# Designing a nanobody against a DUF3870 protein

The target is a DUF3870 domain-containing protein from Desulfovibrionaceae.

Target sequence: MSNTSESCILIGGYAQPPKETAANFAYSILSCQLLINKKSHCVVHCHFNTISPLTSEYLNDMIFGYCFDNPIDPLLEKIQSHMYLSITSSVVHALRNAQERFKQIEIPD

Starting nanobody, numbered sequentially rather than by an antibody scheme: EVQLVESGGGLVQTGGSLRLSCTASGSTSDISLRGWYRQVPGTQYELVAGIRRLGLNNYEDSVKGRFTISRDNAKNTLYLQMNSLKPEDTGMYYCAGYFYYDFVASWGQGTQVTVSS

Predicted structure:
């Protein structure tokens, strides 16, 4: 009962950045963390461990409001059509990884 | 503990206007109010409008040009101005906020908007 003020769960997603990129040299795993509302299943906030904070902020703005009850492909296509970075495919993989984890969990009350 | 309280809903005729408000209350002022969602009961939630840090605010396509989201950080209040309302705008409207330092997000109890033809 003491943590009933928390209305969200935190889901992680992971992917390896392409070899010989700045991201791969800086860290071996691209990760995302998504705060997802327990009732709506919608993303309220997210963070990626990208080298540039601009990239994580851009992704946060793009992903905010996505609801996991909906197909993820429209979101992934939107990202791919607006983000032209060496890590774009890794971002897509990390989000699919996060979606698969969401499908596997039983959300607590 | 922080609570979000939505208000400003009600019954309105097609073409009318409503202004929704969402106020954060509690022991902290660090909440980032992010957006408004809506749901017709028994359906999926959808984002209606969201505050963006990089660029223009985000709007669901069916509400663009009719709804305006704004935030007053001094009052810890998020607004949704809804103009030219249509029956399909009927639903329960929720605001969402995020506490950066605690990674806590909240929804309020919601405010009902009913648009009659």
């Amino acid at each position: 009962m003491s943590n009933t003020s928390e209305s969200c769960i935190l889901i992680g997603g992971y992917a390896q950045p392409p070899k010989e990129t700045a991201a791969n040299f800086a860290y071996s795993i691209l990760s995302c963390q998504l705060l997802i509302n327990k009732k709506s299943h919608c993303v309220v906030h997210c963070h990626f461990n990208t080298i540039s904070p601009l990239t994580s902020e851009y992704l946060n703005d793009m992903i905010f409001g996505y609801c996991f009850d909906n197909p993820i492909d429209p979101l992934l296509e939107k990202i791919q059509s607006h983000m032209y970075l060496s890590i774009t495919s890794s971002v897509v993989h990390a989000l699919r990884n996060a979606q698969e984890r969401f499908k596997q969990i039983e959300i607590p009350d | 503990e922080v609570q979000l309280v939505e208000s400003g809903g009600g019954l309105v005729q097609t073409g009318g206007s409503l202004r929704l408000s969402c106020t954060a209350s509690g022991s902290t002022s660090d909440i980032s109010l992010r957006g408004w969602y809506r749901q017709v009961p028994g359906t999926q939630y959808e984002l209606v409008a969201g505050i963006r840090r990089l660029g223009l605010n985000n709007y669901e396509d069916s509400v663009k040009g009719r709804f305006t989201i704004s935030r007053d950080n001094a009052k810890n209040t998020l607004y949704l101005q809804m103009n030219s309302l249509k029956p399909e705008d009927t639903g329960m409207y929720y605001c969402a906020g995020y506490f950066y330092y605690d990674f806590v997000a909240s929804w309020g109890q919601g405010t009902q908007v009913t648009v009659s033809s």

All structures and binding outcomes here come from computation, not experiment.

## 1. R53L, Y98L and S106Q

What happens when the binder's Arg53 (CDR2) and Tyr98 (CDR3) become leucines and Ser106 (CDR3) becomes glutamine? The starting design, our first baseline, has no reliable placement on the target, so these residues have no known partners.

The variant is predicted to bind more weakly. Its placement is also uncertain, so contacts cannot explain why.

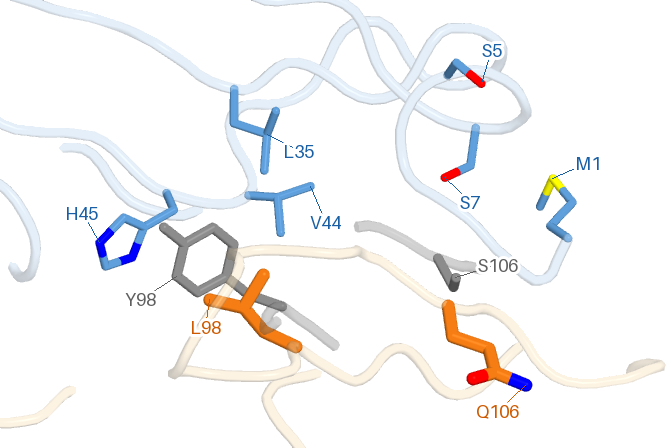
Y98L and S106Q with target Ser5, Leu35, Val44 and His45, showing old side chains in gray, new ones in orange and target residues in blue. The close-ups each come from a single predicted structure, whose polar contacts are dashed; the discussion ignores those that don't recur across predictions.

## 2. R34K, R52T and L54I

How does the binder fare with lysine for Arg34 in CDR1, and threonine for Arg52 and isoleucine for Leu54 in CDR2?

Computed binding goes down. The mutations remove a positive charge and add β-branched side chains, but the complex remains too uncertain to interpret.

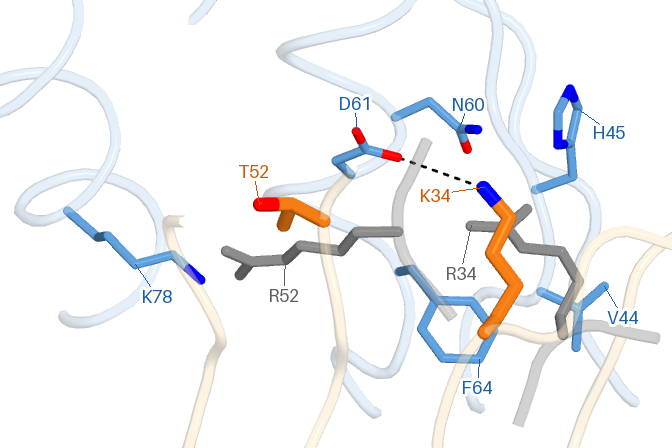
R34K and R52T with target Val44, Asp61, Phe64 and Lys78.

## 3. R52N

What if the binder's Arg52 alone changes, to a shorter, neutral asparagine?

This mutation is predicted to impair binding. No trustworthy binding mode emerges to suggest a reason.

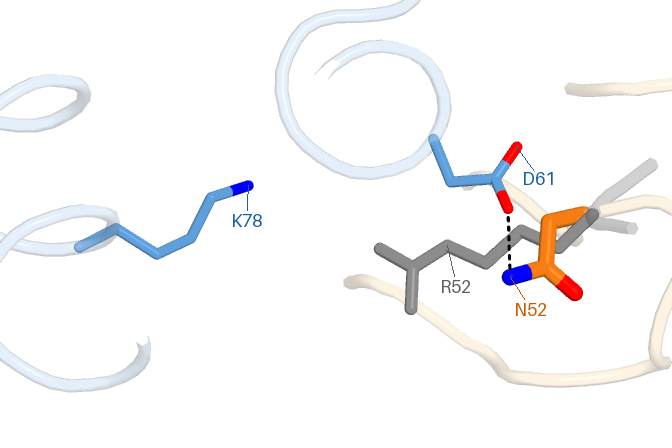
R52N with target Asp61 and Lys78.

## 4. R34T

What does a small, uncharged threonine do in place of the binder's Arg34?

Weaker binding is predicted, and the nanobody still has no settled position.

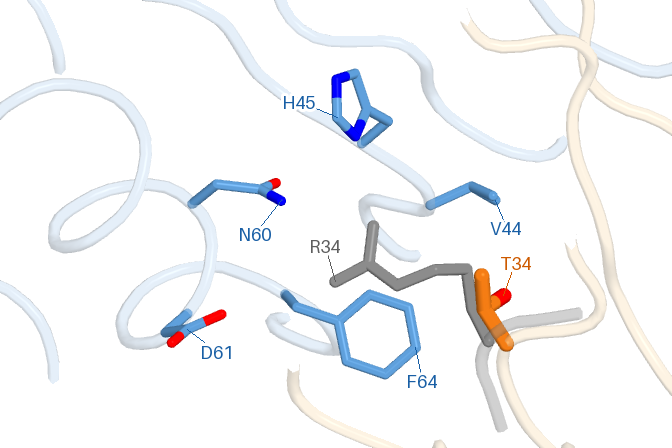
R34T with target Val44, His45 and Phe64.

## 5. R34L, G35Y and Y98I

How does the binder respond to leucine for Arg34 and tyrosine for Gly35 in CDR1, plus isoleucine for Tyr98 in CDR3?

Computed binding falls. CDR1 becomes more hydrophobic, but no dependable interface appears.

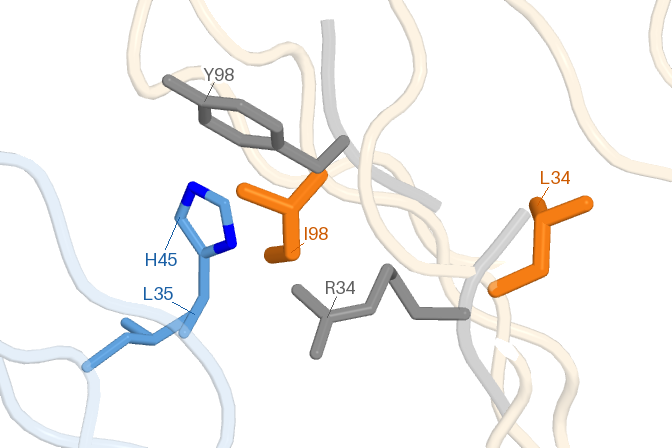
Y98I and R34L with target Leu35 and His45, the old binder superimposed on the new pose.

## 6. R34K, R52T and R53K

What follows when the binder's Arg34 and Arg53 become lysines and Arg52 becomes threonine?

The variant is predicted to bind more weakly. Lysine keeps arginine's charge with fewer hydrogen-bond donors, though the uncertain structure cannot show whether that matters.

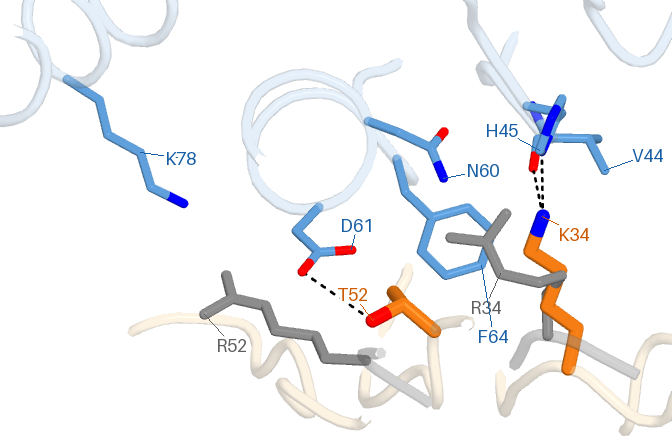
R34K and R52T with target Val44, Asp61, Phe64 and Lys78.

## 7. L54I, A105R and S106R

What is the effect of replacing the binder's Leu54 with isoleucine, and Ala105 and Ser106 in CDR3 with arginines?

Together they are predicted to impair binding. The added charges have no identifiable partners, since the docking remains unresolved.

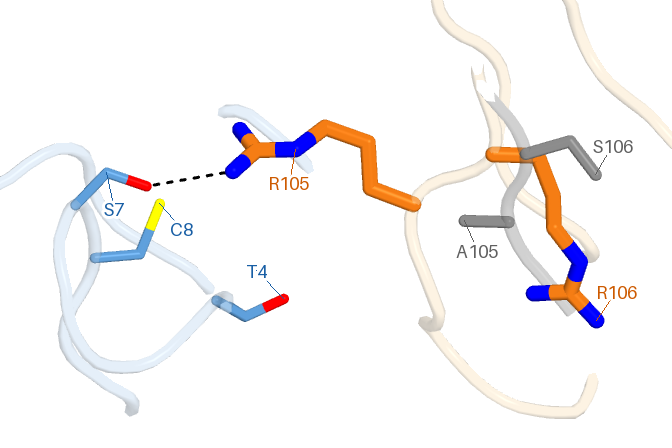
A105R and S106R with target Thr4, Ser7 and Cys8, the old binder superimposed on the new pose.

## 8. R34Y

How does an aromatic tyrosine compare with the binder's Arg34?

Computed binding goes down, as it does with threonine here. Again there are no credible contacts to examine.

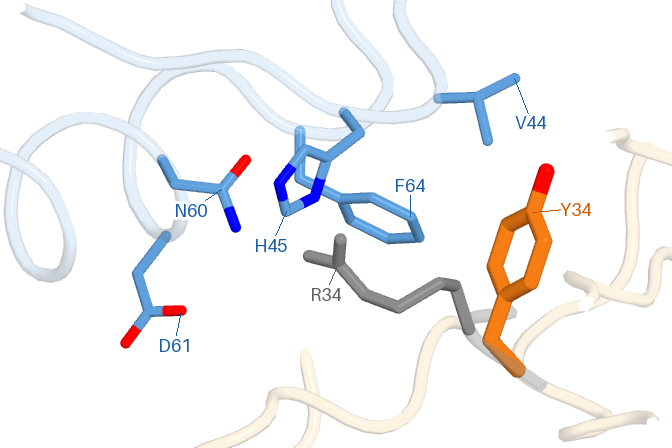
R34Y with target Val44, His45 and Phe64.

## 9. R52Y

What happens when tyrosine replaces the binder's Arg52, keeping bulk but removing charge?

The prediction is weaker binding, for reasons the uncertain complex does not reveal.

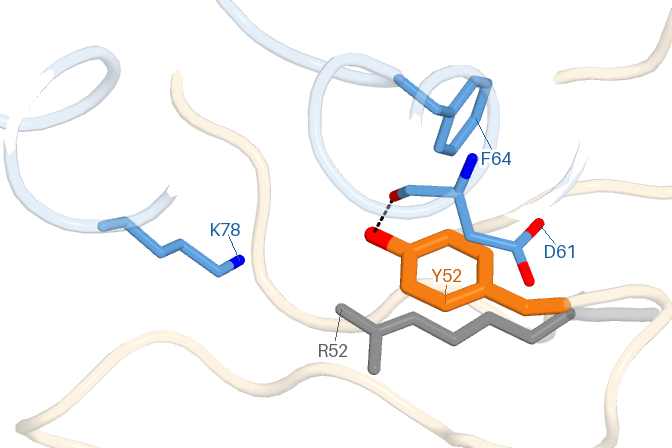
R52Y with target Asp61, Phe64 and Lys78.

## 10. R34K, L54I and Y98S

How does the binder fare with lysine for Arg34, isoleucine for Leu54 and a small serine for Tyr98?

This combination is predicted to impair binding and gives no reliable placement. The starting design remains the baseline.

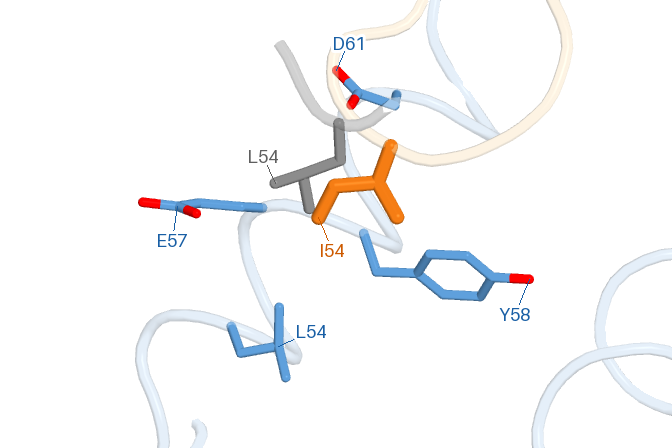
L54I with target Leu54, Glu57, Tyr58 and Asp61.

## 11. G55L

What does leucine do in place of the binder's Gly55, a CDR2 residue with no side chain or known partner?

The variant is predicted to bind more tightly and becomes the baseline. The nanobody now has a defined position. Leu55 rests against Tyr58 and Asp61 on a target helix, and its backbone hydrogen-bonds to Asp61. The leucine probably supplies nonpolar contact that glycine cannot, and may also steady the loop.

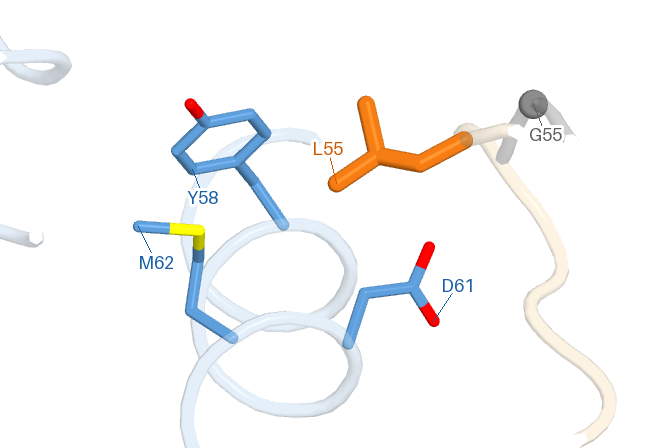
G55L with target Tyr58, Asp61 and Met62.

## 12. R34M, L54I and N58K

What happens when the binder's Arg34 becomes methionine, Leu54 isoleucine and Asn58 (CDR2) lysine? Arg34 hydrogen-bonds to the backbone of target Val44 and lies against target Phe64. Binder Leu54 touches the target's Leu54, Glu57 and Tyr58, with a backbone hydrogen bond to Asp61. Asn58 has no consistent partner.

Computed binding goes up sharply, and all three mutations enter the baseline. Lys58 hydrogen-bonds to the target backbone at Asp61, Met62 and Phe64, and leans on Phe64. Ile54 keeps its predecessor's contacts except target Leu54, while Met34 only grazes Phe64.

Elsewhere, binder Arg52 meets Phe64 and escapes the like charge of target Lys78. Binder Trp107 reaches target Cys42 and Val44, while binder Ala105 loses a hydrogen bond to target Ser7. Lysine plausibly suits the exposed carbonyls at the helix end, but no variant isolates its contribution.

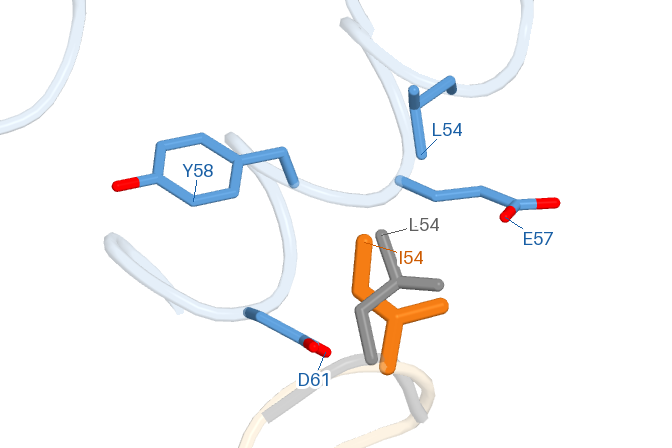
L54I with target Leu54, Glu57, Tyr58 and Asp61.

## 13. R53D

What does reversing the charge of the binder's Arg53 do? Its backbone hydrogen-bonds to target Asp61.

The mutation is predicted to impair binding severely and is dropped. The backbone bond survives, but Asp53 puts a negative charge near Asp61. Binder Arg52 and Lys58 lose their hold on target Phe64, and Lys58 loses its bond to the Asp61 backbone. Binder Met34 and Tyr37 gain contacts with target Phe64 and Val43, respectively. In this setting, repulsion probably unsettles CDR2.

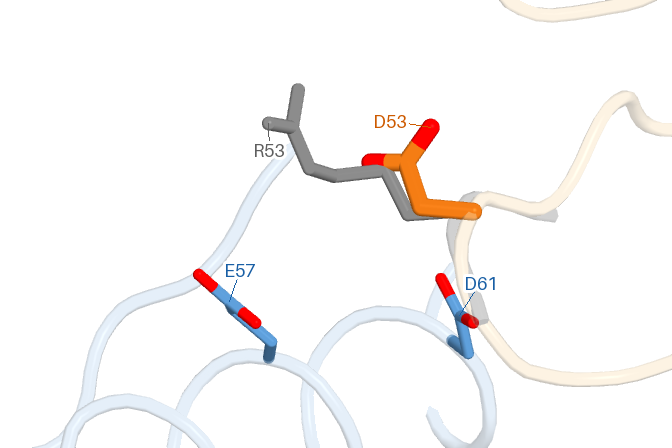
R53D with target Glu57 and Asp61.

## 14. L33R, R52T and R53D

What if R53D comes with arginine for the binder's Leu33 (CDR1) and threonine for Arg52? Leu33 touches target Phe64, Arg52 touches Asp61 and Phe64, and the Arg53 backbone bonds to Asp61.

This variant is predicted to bind more tightly and becomes the baseline. Arg33 forms salt bridges with target Glu57 and Asp61, hydrogen-bonds to the Glu57 backbone and lies along Asn60 and Phe64. Thr52 preserves the contacts at its position, though binder Ala105 leaves target Val44.

Asp53 keeps the backbone bond and now sits near the like charge of Glu57. Since R53D alone lowers computed binding, its companions evidently compensate, perhaps because Arg33 offsets the acidic patch.

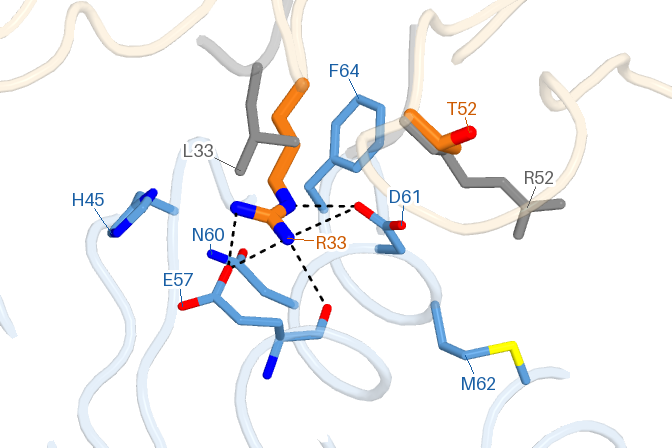
L33R and R52T with target Glu57, Asn60, Asp61 and Phe64.

## 15. G50P, Y98F and S106D

How does the binder respond to proline for Gly50 (CDR2), phenylalanine for Tyr98 and aspartate for Ser106? Gly50 brushes target Phe64, Tyr98 lies against the target's strand residues Leu35, Val44 and His45, and Ser106 has no regular partner.

Computed binding drops steeply, and the nanobody loses its defined position. Proline may distort the backbone or crowd Phe64, but the lost hydroxyl and added charge could also contribute.

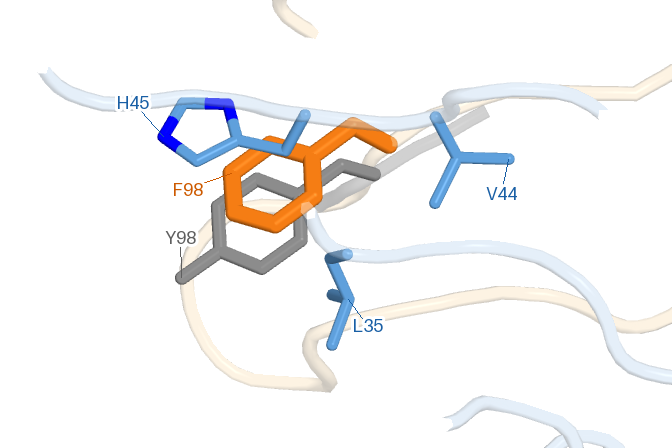
Y98F with target Leu35, Val44 and His45.

## 16. R33H, T52K and L55H

What follows when the binder's Arg33 and Leu55 become histidines and Thr52 becomes lysine? Arg33 pairs with target Glu57 and Asp61, Thr52 touches Asp61 and Phe64, and Leu55 covers Tyr58, Asp61 and Met62.

The variant is predicted to bind far more weakly. Lys52 takes over the salt bridges, while His33 shifts to target Val44, His45 and Phe64. His55 makes no lasting contact. Binder Asp53 loses its backbone bond and Ile54 leaves target Glu57, although binder Leu56 reaches Asp61. Salt bridges alone seem unable to replace CDR2's close fit against the helix.

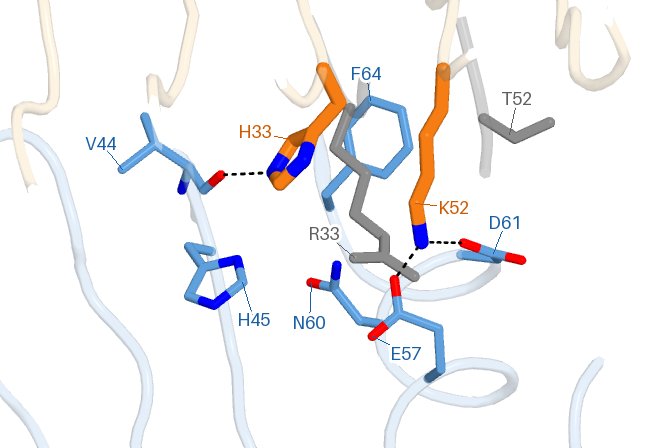
R33H and T52K with target Val44, Glu57, Asp61 and Phe64.

## 17. G50V, I54N and S106A

What happens with valine for the binder's Gly50, asparagine for Ile54 and alanine for Ser106? Gly50 skims target Phe64, Ile54 rests on Glu57 and Tyr58 with a backbone bond to Asp61, and Ser106 has no stable contact.

These mutations are predicted to impair binding greatly, leaving no reliable placement. Polar asparagine may suit Tyr58 poorly. Position 50 may also lack room for a side chain, which would fit variant 15, though neither variant tests this alone.

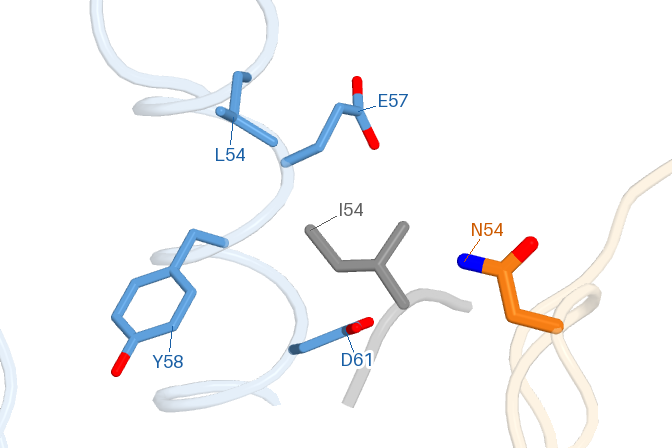
I54N with target Leu54, Glu57, Tyr58 and Asp61, the variant superimposed on the earlier design's pose.

## 18. K58L, G97F and Y98I

How does the binder fare with leucine for Lys58, phenylalanine for Gly97 (CDR3) and isoleucine for Tyr98? Lys58 bonds to the backbone at the target helix's end, Gly97 has no steady partner, and Tyr98 covers target Leu35, Val44 and His45.

Computed binding goes down markedly. Leu58, whose side chain cannot hydrogen-bond, only brushes target Asp61, and Phe97 finds no partner. Ile98 keeps Val44 and reaches Phe64 but gives up Leu35 and His45. Binder Arg33 and Trp107 also lose contacts, while Leu47 and Thr52 gain some. Weakening both the helix and strand contacts probably explains the decline.

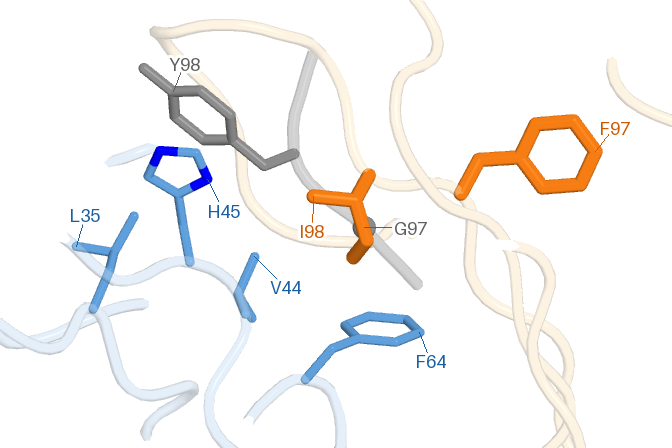
Y98I and G97F with target Leu35, Val44, His45 and Phe64.

## What this target wants from a binder

Variant 14 is the best design, with a confidently modelled interface and far tighter predicted binding than the start. It carries L33R, R34M, R52T, R53D, L54I, G55L and N58K.

Final sequence: EVQLVESGGGLVQTGGSLRLSCTASGSTSDISRMGWYRQVPGTQYELVAGITDILLNKYEDSVKGRFTISRDNAKNTLYLQMNSLKPEDTGMYYCAGYFYYDFVASWGQGTQVTVSS

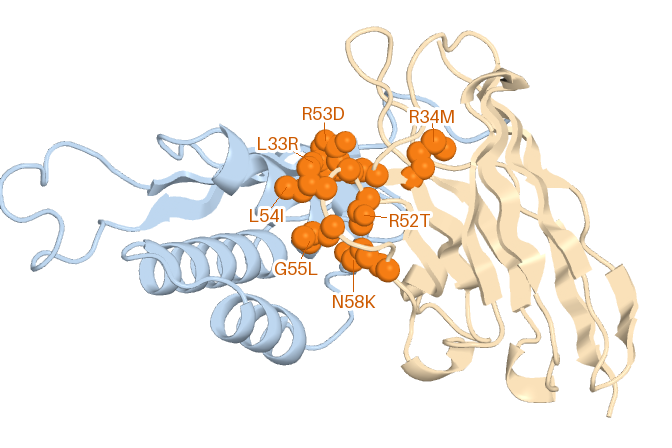
The final complex, with the target pale blue, the binder pale orange and side chains that differ from the start as orange spheres.

The predictions favor a binder that grips the target helix around Glu57, Tyr58 and Asp61, together with the adjoining Phe64. Binder position 33 suits an arginine that reaches both acids, and position 58 a lysine that bonds to the helix-end backbone. Positions 54 and 55 suit aliphatic side chains against target Tyr58, with the backbone of binder residues 53 to 55 bonding to Asp61. Threonine fits at 52. Of the retained mutations, only G55L improves computed binding in a test of its own.

A second patch uses the binder's aromatic residues. Tyr98 covers target Leu35, Val44 and His45, while framework Tyr37, Tyr45 and Trp107 contact the region around target Ser40 and Cys42.

The predictions disfavor an uncompensated negative charge at binder position 53. With less certainty, because these changes come in combinations, they also argue against replacing Gly50, putting polar residues at 54 or 55, or giving up Arg33, Lys58 or Tyr98.